# Designing an antibody against a CHRD domain-containing protein

The target was a CHRD domain-containing protein from a Balneolaceae bacterium.

Target sequence: MKKITIAFTLSFIISMAGFGQATYNVALTGIEHVPPVGTPAFGNLEVWFDSDTLYVRGTFTDLVGQYWAGHIHFGEPGKTGNRLFRLKADLNENQREGSFHESENKFALRPAQRQALRNGNLYIVISSHRHQMGEIRGQIPRM

Starting antibody Fv, numbered sequentially along each chain: VH: EVQLVESGGGLVQPGGSLRLSCAASGFTFTSYSMHWVRQAPGKGLEWVGLIIPDDGYTIYDPKFQDRATISADNSKNTAYLQMNSLRAEDTAVYYCARLKGKRFDYWGQGTLVTVSS VL: DIQMTQSPSSLSASVGDRVTITCRASRDIDDFLNWYQQKPGKAPKVLIYYADDLAEGVPSRFSGSGSGTDYTLTISSLQPEDFATYYCLQYDFYPLTFGQGTKVEIK

Co-folded model of the target and the binder:
């Protein structure tokens, strides 16, 4: 057995029923932000890649500031990088929680972006009025 | 129905102060940031600052930081703009506006402040 | 501060004309740009947010485009009610900053 197979035990792949793609969970937390942010906010997202397209769905709660934006960035874990894609969120009345739907959050990747995904060098950030550079962050796993 | 009503405008001498009010109704006041935007006669729009009434967090354009205070009284659903050391260039219509999502979706009618001897 | 340079400052047009108004940001604002319409004596009204998303109740003759630093508002067929002043606003970073405005007048 190759060491590559052992390394992929870090991947948590969830097969969709029948014809689904592998779906990866991405937790967004303040601790993962660079620099870290003290916040109760949490994102519970699912991400998958199908053909040439990256999809995002899920929810976030308890932002200390009202929602500002969500983005996918280039960057290694623990590093920062350029904004790549803007996410579209449906917000609750208080604007401190919301959801992403895959019908509005699908992103065709160019070759360099696809390679970044393979290398685990994409991350998601949600920013708020109090944390415009970002409140919670999560690394998209290699796929 | 959402309404924002500014008041407190009028004639003020240079060096004076004013306190504008923005009374809100028809929505949950603490759920949205409230912004002050002004417009000198015949001129463009200028952002002054904001308050998030839920926690009292404020942000100002630096040019107003030293002489403007934005506050809110959540029991009255009202935001305030206090400006001191007024000058002739502060003559403007002052609007309050609600930010929902990514846009100012409701504005008040504005209140005129005239700074003149 | 992010400067917003709006062009032209004014224009004259006839009903039915196609009108374009541009806005340039002094740095990349990642589509955090709105367009507002203001009629004399009235408060502004949002037309476009996120550079190209049409606000509720706004006629489809209005459209937004652009990215990065360069953004455009287009009115595909000018109507009598469209004679007004138009402003762009960036909201990527505080302080929020408006363009200086474009007055669209009847020819």
């Amino acid at each position: 057995m190759k060491k590559i197979t052992i390394a992929f035990t870090l991947s948590f792949i969830i097969s969709m029923a029948g014809f689904g793609q592998a779906t990866y969970n991405v937790a967004l937390t303040g601790i993962e932000h660079v620099p870290p942010v003290g916040t109760p906010a949490f994102g519970n997202l699912e991400v998958w890649f199908d053909s040439d397209t990256l999809y995002v769905r899920g929810t976030f709660t308890d932002l200390v500031g009202q929602y500002w934006a969500g983005h996918i960035h280039f960057g290694e874990p623990g590093k920062t990088g350029n904004r790549l894609f803007r996410l579209k969120a449906d917000l609750n009345e208080n604007q401190r929680e919301g959801s992403f739907h895959e019908s509005e959050n699908k992103f065709a990747l160019r070759p360099a972006q696809r390679q970044a995904l393979r290398n685990g060098n994409l991350y998601i950030v949600i920013s708020s009025h109090r944390h415009q550079m970002g409140e919670i962050r999560g690394q998209i796993p290699r796929m | 129905e959402v309404q924002l009503v500014e008041s407190g405008g009028g004639l003020v001498q240079p060096g004076g102060s004013l306190r504008l009010s923005c009374a809100a109704s028809g929505f949950t006041f603490t759920s949205y940031s409230m912004h002050w935007v002004r417009q000198a006669p015949g001129k463009g729009l200028e952002w002054v600052g904001l308050i998030i009434p839920d926690d009292g967090y404020t942000i100002y354009d630096p040019k107003f930081q030293d002489r403007a205070t934005i506050s809110a009284d959540n029991s009255k659903n009202t935001a305030y703009l206090q400006m001191n050391s007024l000058r002739a260039e502060d003559t403007a219509v002052y609007y309050c506006a609600r930010l929902k999502g990514k846009r100012f979706d409701y504005w008040g009618q504005g209140t005129l402040v005239t700074v003149s001897s | 501060d992010i400067q917003m340079t709006q062009s032209p400052s004014s224009l004259s047009a006839s009903v039915g004309d196609r009108v374009t108004i541009t806005c340039r940001a002094s740095r990349d604002i990642d589509d955090f740009l709105n367009w507002y319409q203001q009629k004399p004596g009235k408060a502004p009204k949002v037309l476009i947010y996120y550079a190209d998303d049409l606000a509720e109740g706004v006629p489809s003759r209005f459209s937004g485009s652009g990215s990065g630093t360069d953004y455009t508002l287009t009115i595909s067929s000018l109507q009598p009610e469209d004679f007004a002043t138009y402003y762009c606003l960036q909201y990527d970073f505080y302080p929020l900053t408006f363009g200086q405005g474009t007055k669209v007048e009847i020819k």

All structures and binding effects here are computed estimates, which only experiments could confirm.

Design 1. Heavy I52Q, in CDR-H2, was predicted to improve binding. The starting antibody had no reliable placement on the target, so there were no old contacts to compare. The new glutamine hydrogen-bonded to the backbone of target V64 and Q66, and both hydrogen-bonded to and packed against target R96 and H129. An amide can donate and accept hydrogen bonds where isoleucine's side chain cannot, which probably suited these polar loops. This became the running best.

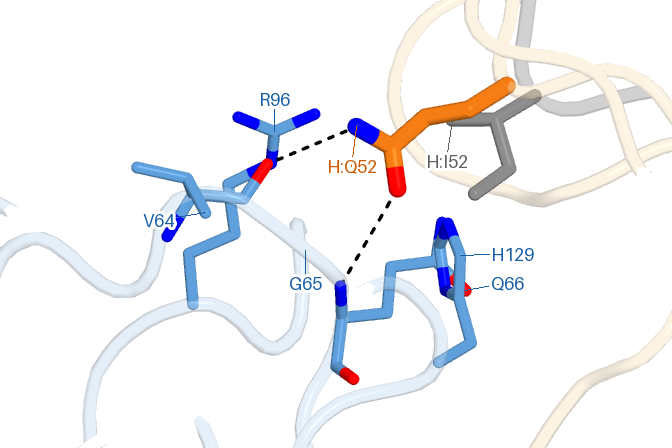
Heavy I52Q near target V64, G65, Q66, R96 and H129, with the old side chain in gray, the new one in orange and target residues in blue. Here and below, any dashes link polar atoms that lie close in one sampled model; some don't hold up in repeat predictions, and the text doesn't count them.

Design 2. With light Y91K, in CDR-L3, computed binding went up sharply. The tyrosine had only grazed target W68, whereas the lysine packed against it. Lysine is slimmer and more flexible, so relief from a bulky ring may have helped the loop settle, though the contact alone hardly explained so large a change. The substitution joined the running best.

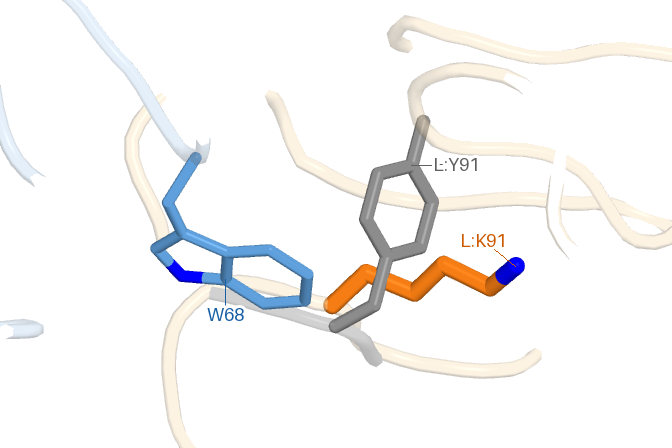
Light Y91K beside target W68.

Design 3. Heavy S31G + light Y50R + light L96Y produced a large predicted loss. In the running best, heavy S31 had rested against target E93 and N94, with its backbone hydrogen-bonded to target Q95. Light Y50 had packed against target R86, and light L96 against target W68. The variant could no longer be placed reliably. An arginine facing target R86 might have been repelled, and a tyrosine might have crowded target W68, but no single substitution could be blamed. None was kept.

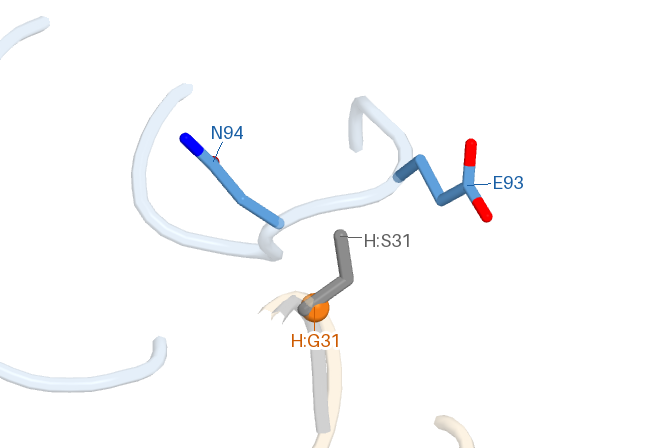
Heavy S31G near target E93 and N94, with the variant laid onto the earlier design's pose.

Design 4. The modelled interface deteriorated badly with light D92G. This CDR-L3 aspartate had formed a salt bridge with target R83 and a backbone hydrogen bond to target W68, while the glycine merely brushed target W68 and Q132. Glycine removes the charge and loosens the backbone, which may explain why both interactions went. Other contacts shifted too: heavy K102 stopped packing against target W68, and light D30 picked up a salt bridge with target R83, evidently without making up the loss. The aspartate stayed.

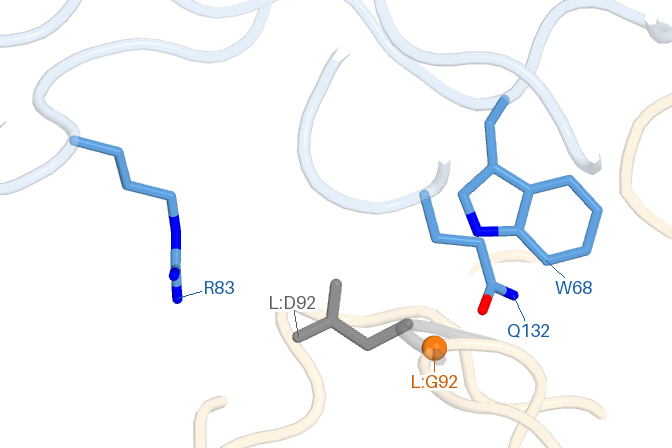
Light D92G with target W68, R83 and Q132.

Design 5. Light I29N + F32Q + Y94N was predicted to impair binding. Position 29, in CDR-L1, hardly reached target R83 before or after. Nearby, light F32 had packed against target A69, H71 and R86, whereas glutamine made only glancing contacts. In CDR-L3, light Y94 had lain against target W68, H129 and Q132 and hydrogen-bonded to the latter two, but asparagine engaged only Q132. Losing aromatic surface was a plausible cause, although the effects could not be separated. The running best was unchanged.

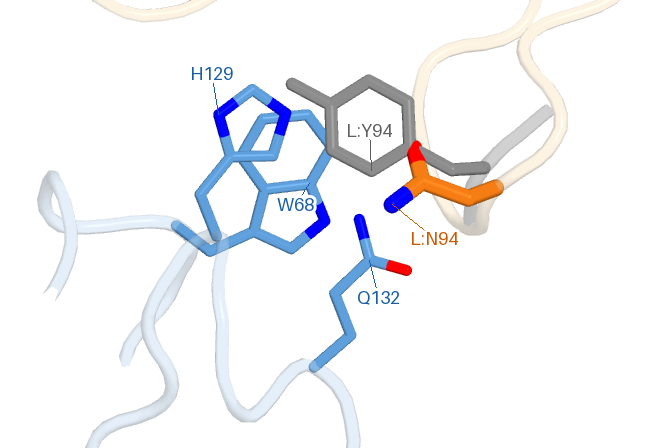
Light Y94N with target W68, H129 and Q132.

Design 6. Light K91T brought a predicted gain. The lysine had packed against target W68, and the threonine scarcely touched it, so the contacts did not explain the improvement. Across tyrosine, lysine and threonine, the predictions improved as the side chain shrank, suggesting that leaving room mattered more here than touching the tryptophan. Threonine replaced lysine in the running best.

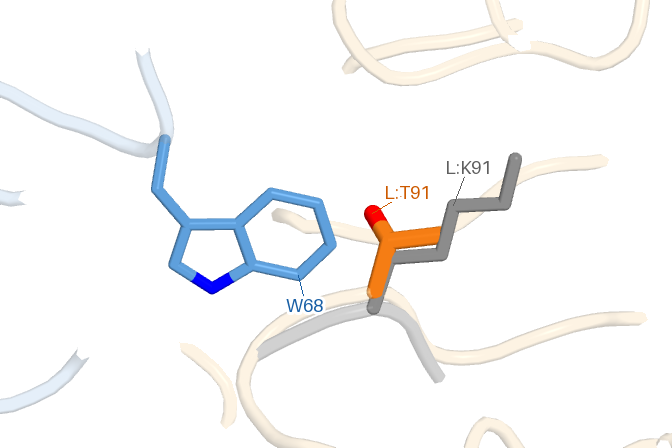
Light K91T beside target W68.

Design 7. Computed binding went down steeply with heavy Q52F + heavy D55P + light F93N. Heavy Q52 had hydrogen-bonded to the backbone of target Q66, heavy D55 had formed a salt bridge with target R130, and light F93 had packed against target Q132 and M133. Afterwards, no dependable binding position emerged. Phenylalanine cannot replace the amide's hydrogen bond, proline is uncharged and restricts the backbone, and asparagine offers little nonpolar surface. Any of these could have contributed, and all were discarded.

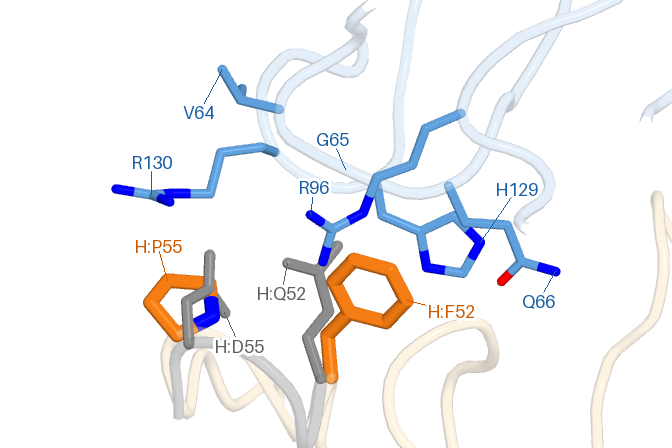
Heavy Q52F + D55P near target V64, G65, Q66, R96, H129 and R130.

Design 8. Light F32E left predicted binding about the same. The phenylalanine's packing against target A69, H71 and R86 gave way to faint contact with A69 and R86. Either the ring contributed little, or a negative charge near the target's arginines offset its loss, though no salt bridge appeared. This also cautioned against blaming design 5 on the loss of this ring alone. The running best kept phenylalanine.

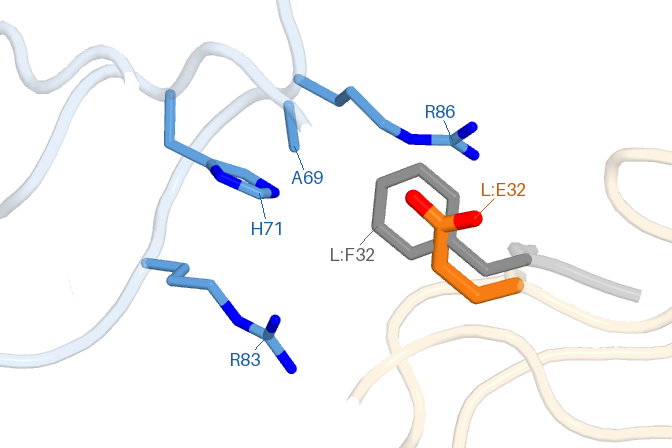
Light F32E with target A69, H71, R83 and R86.

Design 9. For light F93Y, the modelled interface held steady. Both rings at this CDR-L3 position packed against target Q132 and M133, and the added hydroxyl found no hydrogen-bonding partner on the target. The shared ring presumably did the useful work. The substitution was not carried forward.

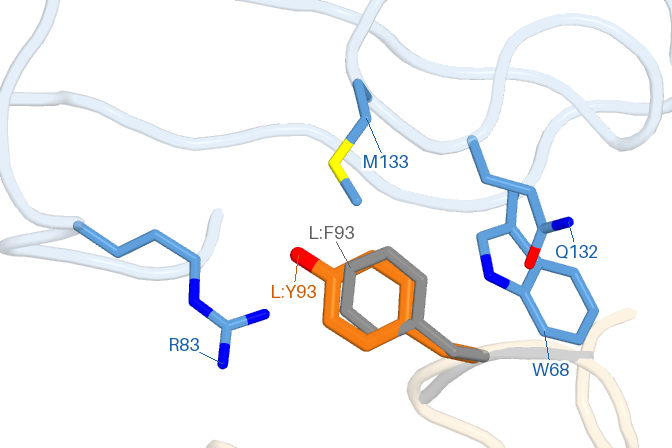
Light F93Y with target W68, R83, Q132 and M133.

Design 10. Heavy Y32R, in CDR-H1, made little difference to computed binding. The tyrosine had skimmed target E93 and Q95, while the long, flexible arginine hydrogen-bonded to the backbone of E93 and packed against Q95. Heavy Q52 also gained packing against target Q66, but heavy K102 lost its hydrogen bond to the backbone of target W68. The gains and the loss may have cancelled, and the tyrosine remained.

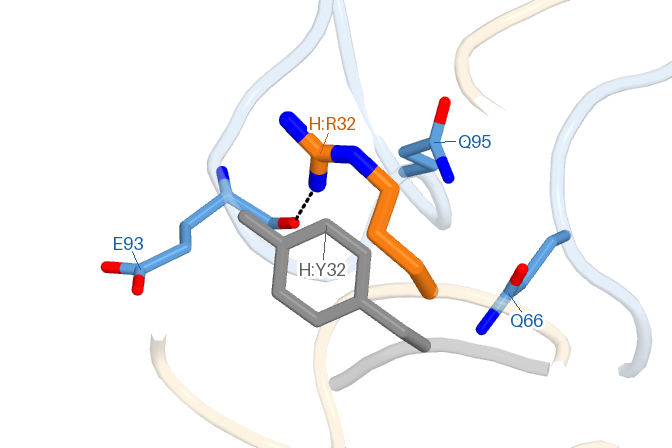
Heavy Y32R near target Q66, E93 and Q95.

Design 11. Heavy K102M, in CDR-H3, was predicted to impair binding severely. The lysine had both packed against target W68 and hydrogen-bonded to its backbone. Methionine kept the packing but lacked the amino group for that bond. Heavy Q52 and light D92 also lost their hydrogen bonds to target Q66 and W68, respectively, despite new contacts elsewhere. Since design 10 had lost the lysine's bond without a penalty, the wider rearrangement may have mattered more than that bond alone. Lysine was retained.

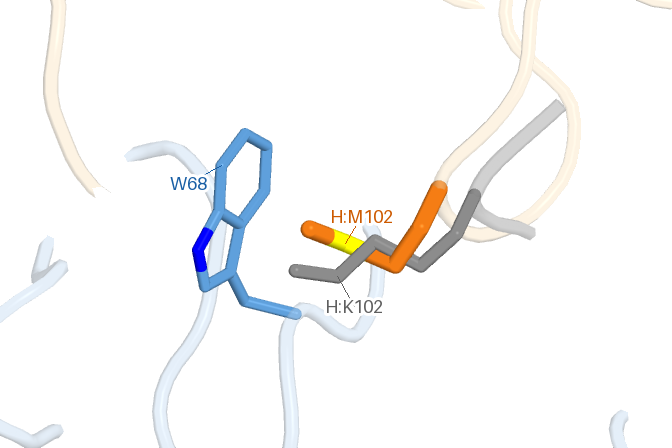
Heavy K102M beside target W68.

Design 12. A predicted loss followed heavy D55S, in CDR-H2. The aspartate's salt bridge with target R130 was reduced to a marginal contact from the shorter, neutral serine. A new salt bridge between light D53 and target K88 apparently did not compensate. The result suggested that this part of the target favored a negative charge, and the running best kept it.

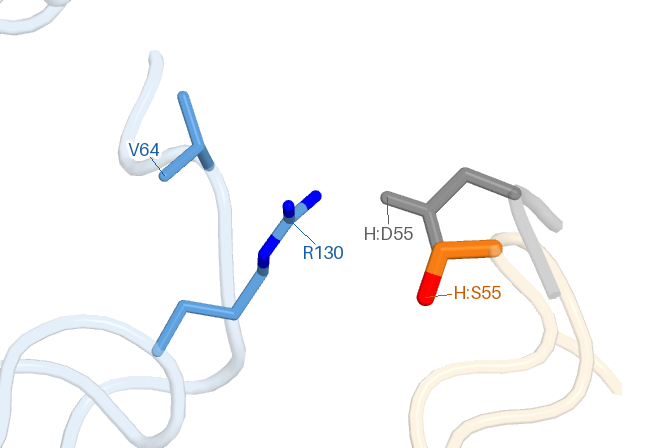
Heavy D55S near target V64 and R130.

Design 13. Predicted binding was essentially unchanged by heavy T28D, in CDR-H1. Threonine and aspartate each made only slight contact with target E93. Like charges can repel, but this position was probably too peripheral for that to matter. Threonine stayed.

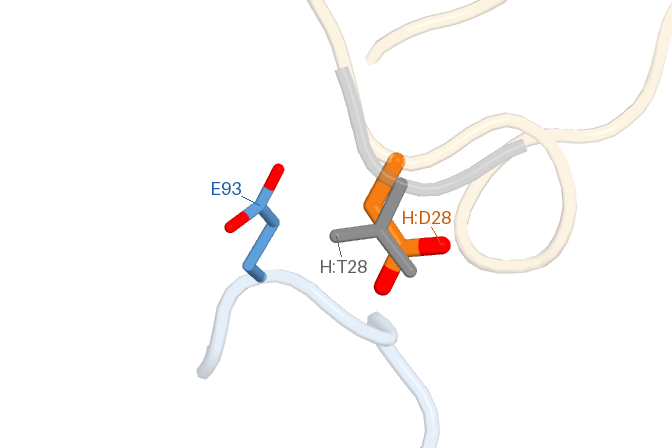
Heavy T28D beside target E93.

Design 14. With heavy G101K + light D30M + light F32Y, the modelled interface improved. Heavy G101, in CDR-H3, had made a backbone hydrogen bond to target Q95, which the lysine only grazed. Light D30 had hydrogen-bonded to target H71 and packed against R83, whereas methionine packed against target R83 and F85. Light Y32 kept the ring's packing against target H71 and R86, gave up A69 and added a hydrogen bond to H71. Heavy Q52 also gained packing against target Q66. The tyrosine may have taken over the polar role while methionine covered nonpolar surface, but no substitution was tested alone. All three entered the running best.

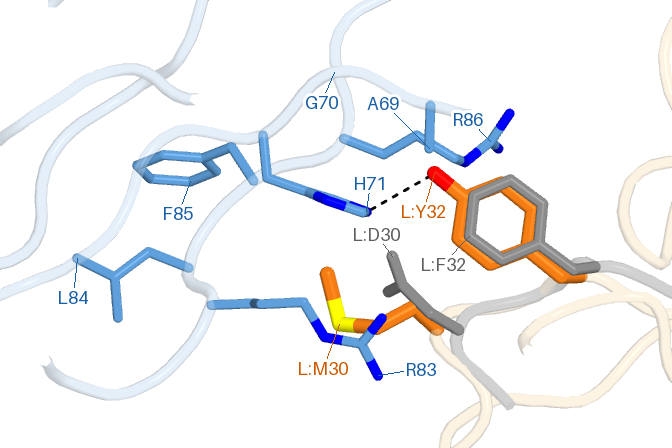
Light F32Y + D30M with target A69, G70, H71, R83, L84, F85 and R86.

Design 14 was the best overall, combining heavy I52Q + G101K with light D30M + F32Y + Y91T. Its predicted binding was far better than the start's, and its interface was modelled with confidence.

Final sequence: VH: EVQLVESGGGLVQPGGSLRLSCAASGFTFTSYSMHWVRQAPGKGLEWVGLIQPDDGYTIYDPKFQDRATISADNSKNTAYLQMNSLRAEDTAVYYCARLKKKRFDYWGQGTLVTVSS VL: DIQMTQSPSSLSASVGDRVTITCRASRDIMDYLNWYQQKPGKAPKVLIYYADDLAEGVPSRFSGSGSGTDYTLTISSLQPEDFATYYCLQTDFYPLTFGQGTKVEIK

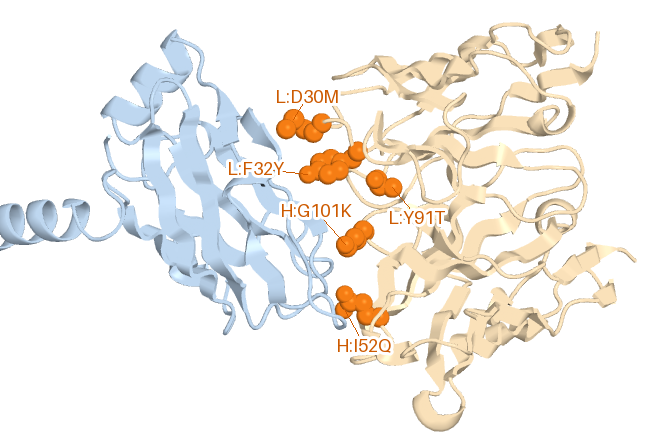
The whole final complex, with the target in pale blue, the antibody in pale orange and side chains that differ from the start as orange spheres.

For this target, the predictions favor a binder that surrounds W68 and meets the nearby arginines with acidic side chains. The clearest support is for lysine at heavy 102 against target W68, aspartate at light 92 facing target R83, and aspartate at heavy 55 facing target R130. In the final model, heavy D54 and D55 also pair with target R96. Heavy 52 suits a glutamine that can hydrogen-bond to target Q66 and H129, and light 91 suits a small residue such as threonine.

The models also favor keeping light Y94, Y50 and L96 for packing and heavy S31 for its loop contacts, and adopting light M30 and Y32, although these changed only in groups. Either phenylalanine or tyrosine serves at light 93, and heavy 28 and 32 tolerated the changes tried. The predictions argue against neutralizing heavy 55 or 102, putting glycine at light 92, or restoring the bulky tyrosine at light 91.